# Editing a nanobody against a phage helix-turn-helix protein

How can a binder grip a surface where charged side chains, hydrophobic groups and exposed backbone lie side by side? That is the problem posed by this site on a helix-turn-helix DNA binding domain protein from Caudoviricetes, where a short loop runs between helices.

Target sequence: MEDQRVFIMPRRAEGPAGLTTALRQAMDDKEVGVWRLKAACGVSHQTLANLAKGVGGVELKKAERIAAALGVPVGSLFVHKDGAELVGS

Starting nanobody (VHH): QVQLVESGGGLVQAEGSLRLSCLVSGDIGDYYVMGWYRQAPGKQREFVARIGAFGKLTYADSVRGRFTISKDNSKKTLYLQMGSLQPEDTAVYYCRLLDYGDYWGQGTQVTVSS

The predicted pose of the binder on its target:
């Protein structure tokens, strides 16, 4: 537990129009935009927009809240900064 | 406070076209979900088309290929381009903002004559 700000990065995915993020796909599949997701998970709409575009990362607790709000496992949306799979999703 | 104002409805002959507009008042950014719904007399309101926060387009089967939803963020306006209109498309059309709350416009009447 040396890094207390473990950055969890958006999982990349292949979509009909090329590379995207799993978060973006889940948001569009669940018909949820950044404002409803912010209301459900407490993560700012700017952070959510950036994560969906594949920009930046978040703490694991925030990633878990995002995944819970969408009803999916956190590992389906995010990976560790180095690309490793999340444990215990 | 957000308000939605539809325009562009009217009377058109079968096989005609109309473009509906929905002006969004308020500063709600760019990554929200909006759509069009319609309600014919004596029927339940039904889904027509939706545009996702990241541009995914979804259409009801009955309008696929004939209607096109689009959004112009600089004008804060949602559009529905309706082509190949048929009498069964006659309804009050509502624009809906699903993401920032649950807001509906007042509706605009589209009447397609044979």
């Amino acid at each position: 537990m040396e890094d207390q700000r473990v950055f969890i990065m958006p999982r990349r995915a292949e979509g009909p129009a090329g590379l995207t993020t799993a978060l973006r796909q889940a948001m569009d599949d669940k018909e949820v935009g950044v404002w409803r997701l912010k209301a459900a998970c407490g993560v700012s709409h700017q952070t959510l927009a950036n994560l969906a575009k594949g920009v930046g990362g978040v703490e694991l607790k925030k990633a878990e809240r995002i995944a819970a709000a969408l009803g999916v496992p956190v590992g389906s949306l995010f990976v560790h900064k180095d690309g490793a799979e999340l444990v215990g999703s | 406070q957000v308000q939605l104002v539809e325009s562009g409805g009217g009377l058109v002959q079968a096989e005609g076209s109309l473009r509906l507009s929905c002006l969004v008042s308020g500063d709600i950014g760019d990554y929200y979900v909006m759509g069009w719904y319609r309600q014919a007399p004596g029927k339940q309101r039904e889904f027509v088309a939706r545009i996702g926060a990241f541009g995914k387009l979804t259409y009801a089967d009955s309008v696929r290929g004939r209607f096109t939803i689009s959004k112009d963020n600089s004008k804060k306006t949602l559009y529905l381009q309706m082509g190949s209109l048929q009498p069964e498309d006659t309804a009050v059309y509502y624009c809906r903002l699903l993401d920032y709350g649950d807001y509906w416009g007042q509706g605009t009447q589209v009447t397609v004559s044979s």

All structures and binding changes here are computed predictions, and none has been checked by measurement. Residues are numbered sequentially along each chain, not by an antibody scheme. Every edit is to the binder, and each trial is compared with the current lead, initially the starting nanobody. Edits carry forward only when a variant takes the lead.

## D99N

What happens when D99N turns a CDR3 acid into an amide?

Result: Predicted affinity falls sharply, and no reliable pose emerges. Binder D99 lies against target G33, W35 and R36 and hydrogen-bonds to the backbone from G33 through R36. Backbone NH groups at the start of a helix welcome a negative charge, which asparagine lacks, so charge may matter here.

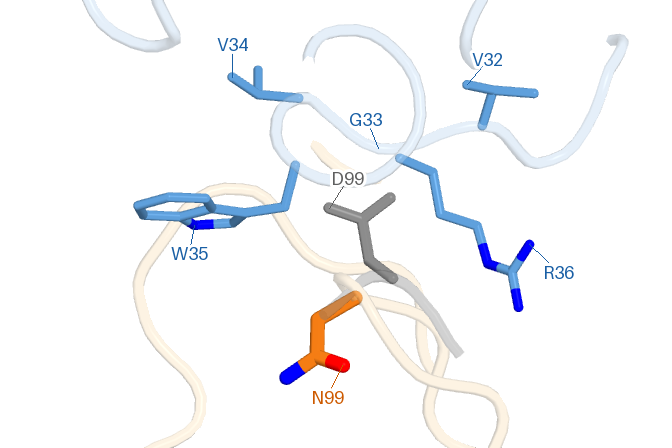
D99N beside target V32 to R36, with the old side chain gray, the new one orange and the target's residues blue. Here and below, any dashes link polar atoms that lie close in one sampled model; the description keeps to bonds found in a majority of the models.

## Y32I + D99E

What if Y32I removes a CDR1 ring while D99E lengthens the acid?

Result: Computed binding is essentially unchanged, and the current lead stays. Binder position 32 grazes target W35 either way. E99 bonds to less backbone, only that of target R36, but still packs on W35, while binder F54 gains a backbone hydrogen bond to target R24. Keeping the charge may be what makes this tolerable.

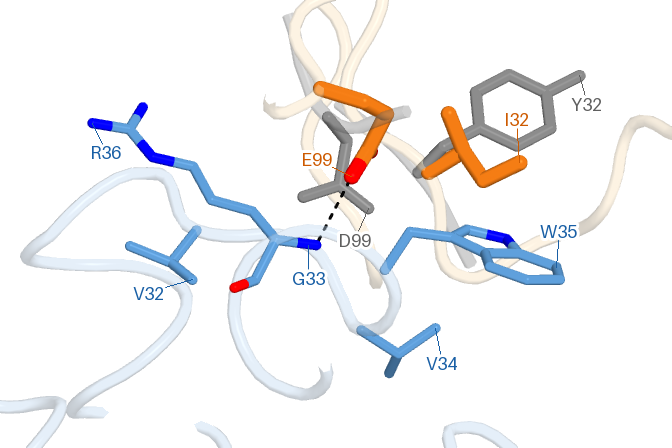
Y32I + D99E near target V32 to R36.

## F54K

How does F54K, a charge in place of a CDR2 ring, fare?

Result: It is predicted to weaken binding greatly, leaving the pose uncertain. Binder F54 rests on target R24, M27, D28 and A52. Lysine probably cannot cover this partly hydrophobic patch as a flat ring does.

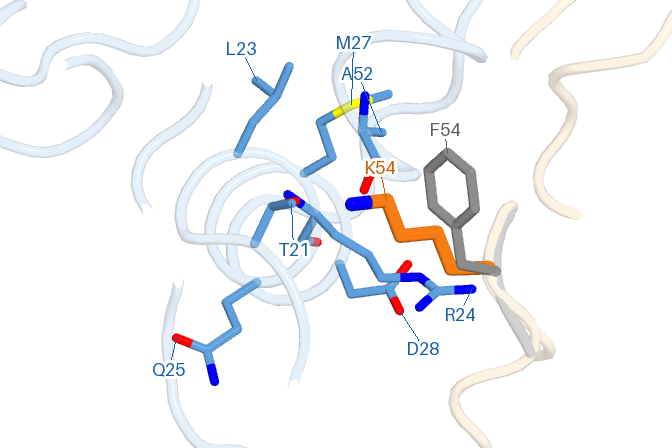
F54K laid onto the earlier pose, near target R24, M27, D28 and A52.

## I28L + Y31F

What do I28L and Y31F do together in CDR1?

Result: Predicted affinity rises, and this variant becomes the current lead. Binder L28 keeps the backbone hydrogen bond to target W35 and adds packing against it. Binder F31 keeps the backbone pairing with target V34 and the packing on V34 and A49, and also reaches K53. The extra packing may help, but neither edit can be credited alone.

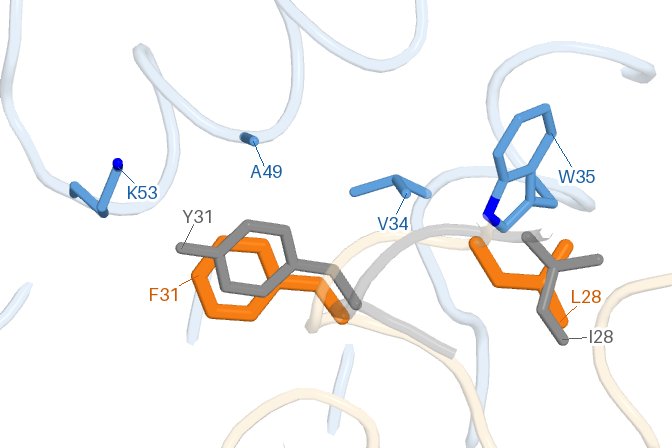
I28L + Y31F with target V34, W35, A49 and K53.

## V33H

What follows when V33H puts a polar ring into CDR1?

Result: The modelled interaction gets much weaker, with no dependable pose. Binder V33 packs on V32 in the target's loop. Histidine may be too bulky or polar for that small hydrophobic contact.

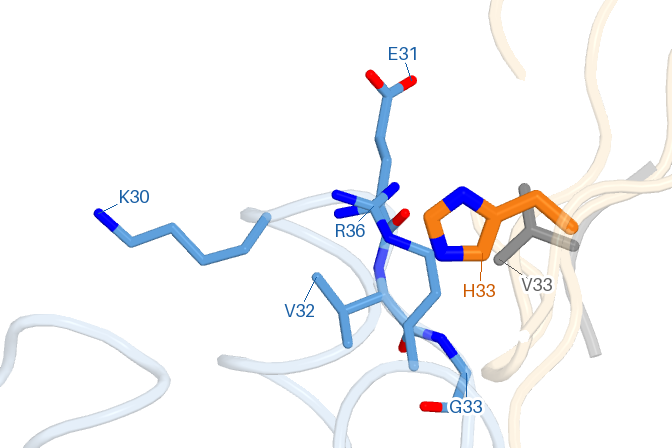
V33H laid onto the earlier pose, beside target K30 to G33 and R36.

## D27E + F31I

What if D27E lengthens a CDR1 acid and F31I removes a ring?

Result: Computed binding goes down, and the pose changes. Binder position 27 loses its faint contact with target W35. Binder I31 packs on target R24 and K53, giving up A49 and the backbone pairing with V34. A ring at 31 may help seat the loop, though D27E could contribute.

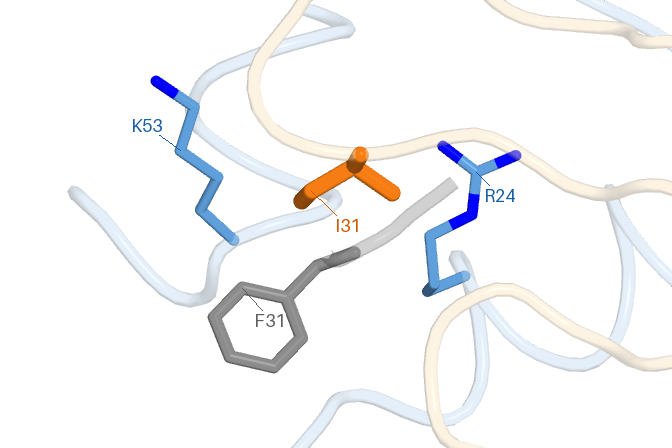
F31I near target R24 and K53, with the old binder laid onto the new pose.

## F54Q + G55N

How do two CDR2 amides, F54Q and G55N, compare?

Result: Predicted affinity is far lower, and the binder finds no convincing placement. In the current lead, binder F54 and G55 both make backbone hydrogen bonds to target D28. Losing the ring's packing or glycine's flexibility could disturb this turn.

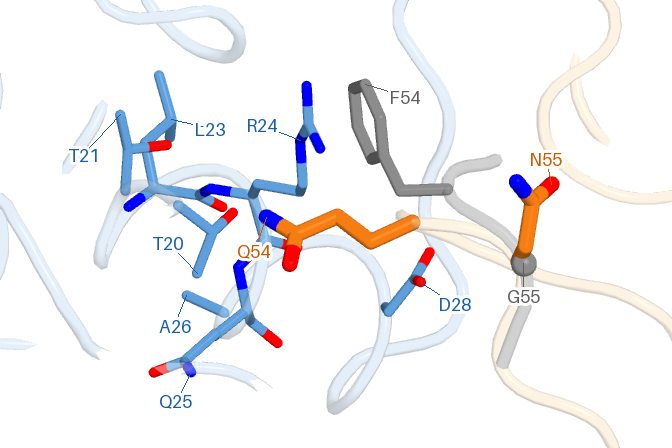
F54Q + G55N laid onto the earlier pose, near target R24, Q25 and D28.

## L28M

What does L28M, an unbranched hydrophobic side chain in CDR1, do?

Result: Computed binding drops steeply, without a trustworthy pose. Binder L28 packs on target W35 and makes a backbone hydrogen bond to it. Methionine could plausibly do both, so the contacts leave this loss unexplained.

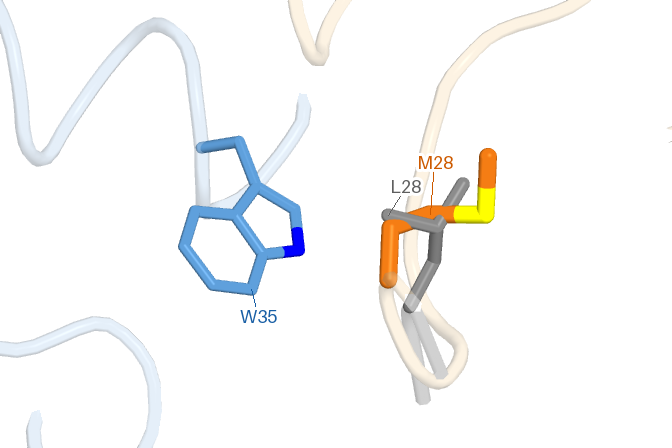
L28M beside target W35.

## D27Y + K56A

What happens when D27Y and K56A remove charges from CDR1 and CDR2?

Result: The pair is predicted to weaken binding severely, and the pose is unresolved. Binder D27 only brushes target W35, whereas binder K56 packs on target D28 and forms a salt bridge with D29. Alanine cannot make that bridge, a plausible but unisolated cause.

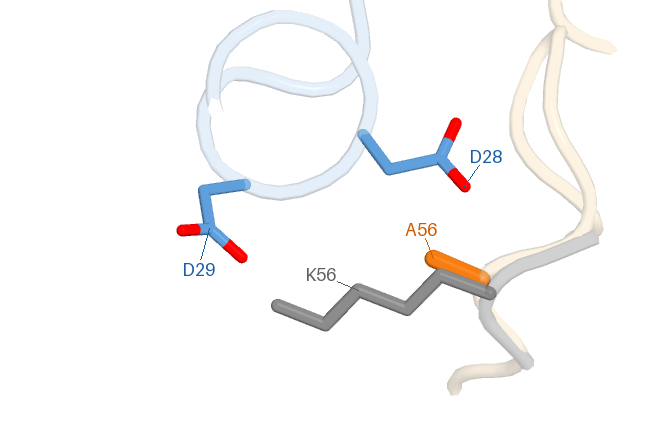
K56A laid onto the earlier pose, with target D28 and D29.

## Y32F

What comes of Y32F, which removes a CDR1 hydroxyl?

Result: Predicted affinity falls a long way, with no reliable pose. Binder Y32 has only glancing contact with target G33 and W35. The contacts offer no explanation, and isoleucine, also without a hydroxyl, is tolerated here alongside D99E.

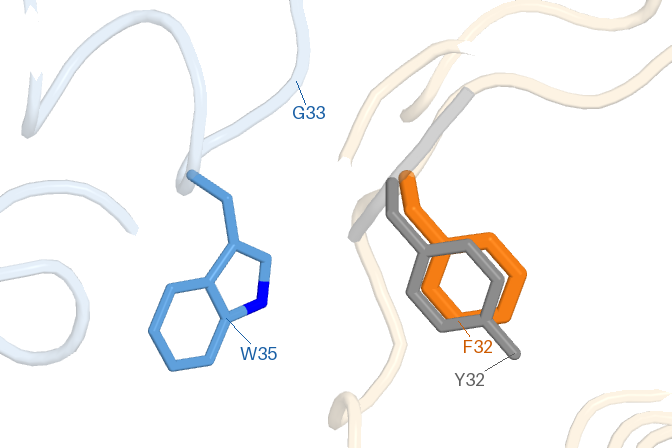
Y32F near target G33 and W35.

## A53I + F54W

How does CDR2 respond to the extra bulk of A53I and F54W?

Result: The modelled interaction gets far weaker, and its geometry is uncertain. Binder A53 and F54 both make backbone hydrogen bonds to target D28. Either larger side chain might crowd this close approach.

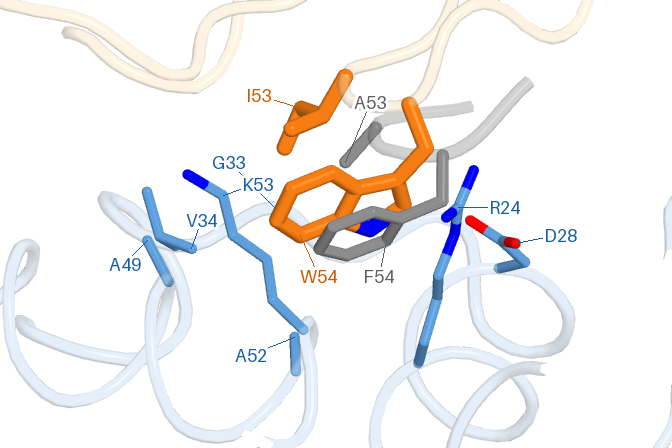
A53I + F54W near target R24, D28, V34 and A52.

## R50N + L98E

What if R50N removes a CDR2 charge while L98E adds one to CDR3?

Result: Computed binding goes down sharply, leaving no dependable pose. Binder R50 packs on target E31 and forms a salt bridge with it, which short, neutral asparagine cannot reproduce. Binder L98 hardly meets target R36, but its replacement may also matter.

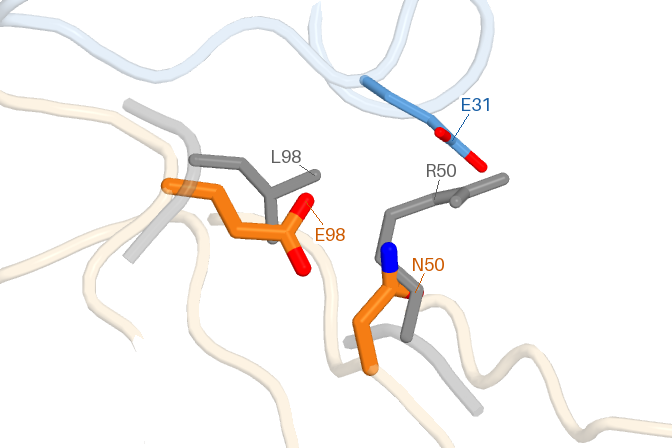
R50N + L98E, with target E31.

## R50K + Y100F

How do the conservative edits R50K in CDR2 and Y100F in CDR3 fare?

Result: Predicted affinity is much lower, and no clear pose forms. Lysine keeps the charge facing target E31 but lacks arginine's broad hydrogen-bonding tip. Binder Y100, which packs on target W35, loses its hydroxyl. Either change could be responsible.

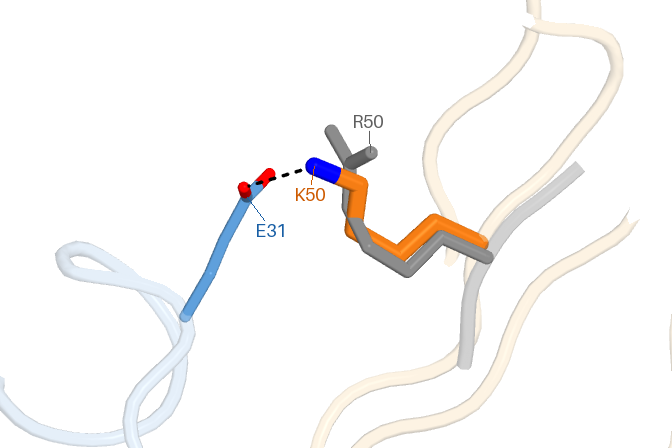
R50K beside target E31.

## F31Y + L57T

What do F31Y in CDR1 and L57T in CDR2 do together?

Result: They are predicted to strengthen binding, and both enter the current lead. Binder Y31 keeps the contacts with target V34 and A49 but drops K53, suggesting that contact is dispensable. Binder position 57 has no lasting target contact before or after, so the contacts do not explain the gain.

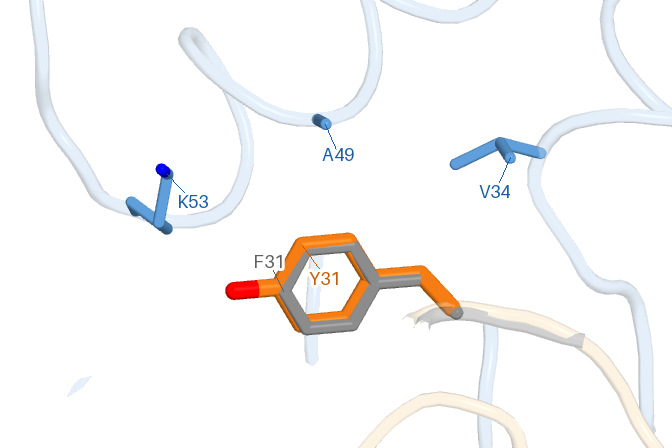
F31Y with target V34, A49 and K53.

## D27S + L98I

What follows from D27S in CDR1 plus L98I in CDR3?

Result: Computed binding goes down substantially. Binder position 27 stays clear of the target. Binder I98 gains a backbone hydrogen bond to target R36, and binder F54 gains one to target R24. These added bonds do not account for the loss.

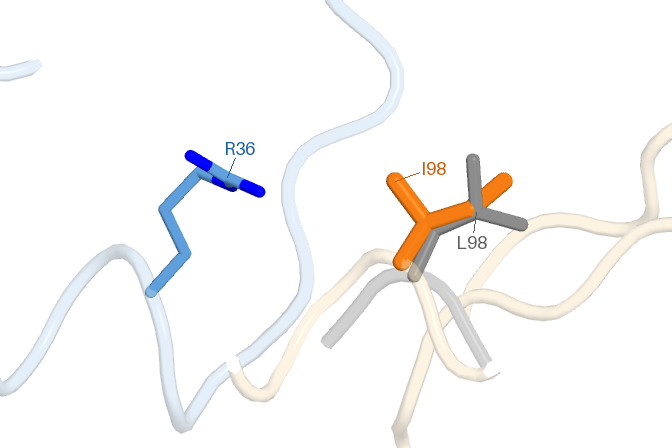
L98I beside target R36.

## V33P

What happens when V33P puts proline into CDR1?

Result: The modelled interaction gets stronger, making this the current lead. Binder P33 packs on target V32 just as valine does. Proline is similarly compact and nonpolar, and its ring may help by holding the backbone in a suitable shape.

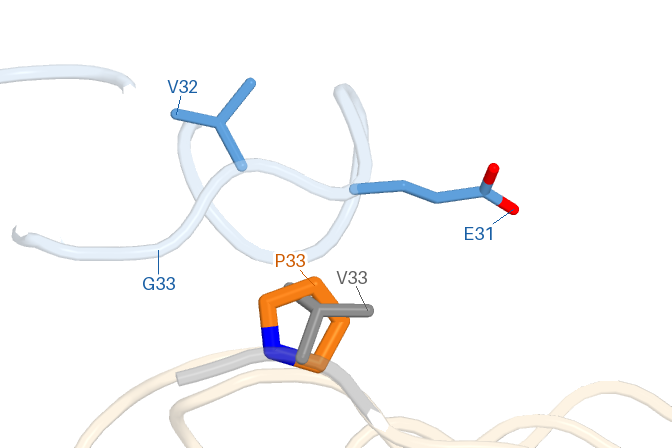
V33P beside target E31, V32 and G33.

## L28I + P33I

How do two CDR1 isoleucines, L28I and P33I, compare?

Result: Predicted affinity falls steeply, with no convincing pose. Binder L28 makes a backbone hydrogen bond to target W35, as isoleucine does in the starting design. That casts suspicion on the bulkier I33 beside target V32, though the edits are not separated.

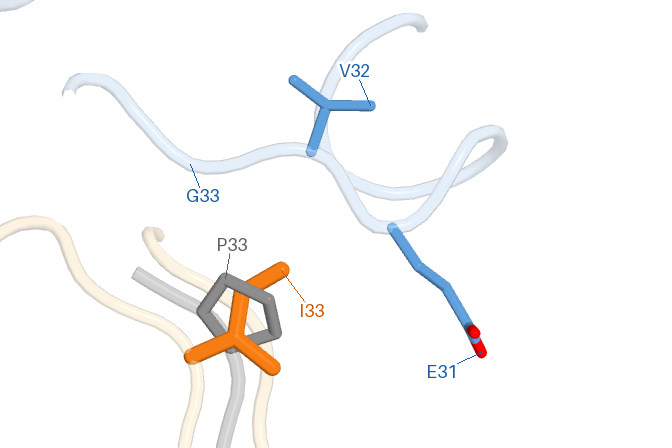
P33I beside target E31, V32 and G33.

## K56P + Y100F

What if K56P stiffens CDR2 while Y100F removes a CDR3 hydroxyl?

Result: Predicted affinity is lower. Binder P56 still packs on target D28 but, lacking a charge and a backbone NH, loses the D29 salt bridge and the hydrogen bond to D28. Binder G55 loses its bond to D28 too. Binder F100 keeps target W35 but loses A39, so both edits may contribute.

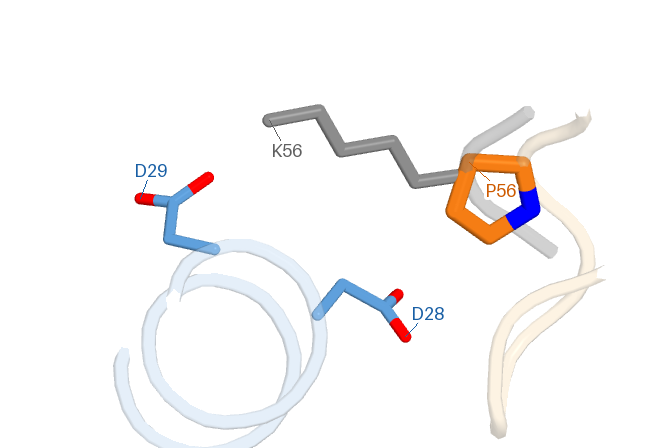
K56P with target D28 and D29.

## T58G + D99G

What do two glycines, T58G in CDR2 and D99G in CDR3, do?

Result: Computed binding drops greatly, and the binder sits differently. Position 58 has no persistent target contact either way. Binder G99 gives up all the hydrogen bonds and packing with target G33, W35 and R36, making the missing acid the likelier cause.

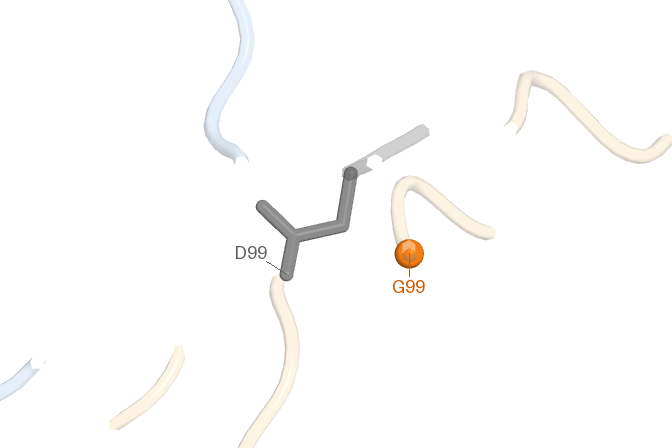
D99G with the old binder laid onto the new pose, and no target residue close enough to draw.

## What the target wants from a binder

The best design overall carries I28L, V33P and L57T. Its predicted affinity is far higher than the starting nanobody's, and its interface is modelled with confidence.

Final sequence: QVQLVESGGGLVQAEGSLRLSCLVSGDLGDYYPMGWYRQAPGKQREFVARIGAFGKTTYADSVRGRFTISKDNSKKTLYLQMGSLQPEDTAVYYCRLLDYGDYWGQGTQVTVSS

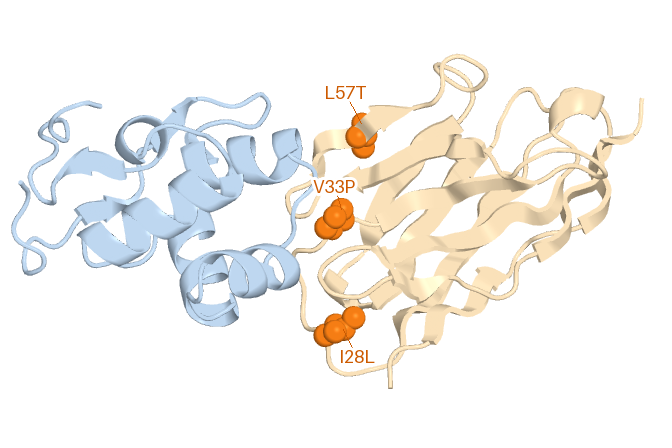
The final complex, with the target pale blue, the binder pale orange and side chains that differ from the start as orange spheres.

In CDR3, the predictions favor an acid at binder position 99, facing the target backbone around G33 to R36, with Y100 against target W35 and A39. In CDR1, they favor leucine at 28 beside target W35, an aromatic ring at 31 over target V34 and A49, and a compact nonpolar residue at 33, preferably proline, against target V32.

In CDR2, they favor F54 on the target patch of R24, M27, D28 and A52, flanked by small A53 and G55, whose backbones bond to D28. Binder R50 and K56 complement target E31 and D29, although neither is tested alone.

The predictions argue against neutralizing position 99, putting a polar side chain at 54, or adding bulk at 33 or in the CDR2 turn. Even mild edits such as L28M and Y32F sharply lower computed binding, so neither chemical similarity nor sparse target contact makes an edit safe.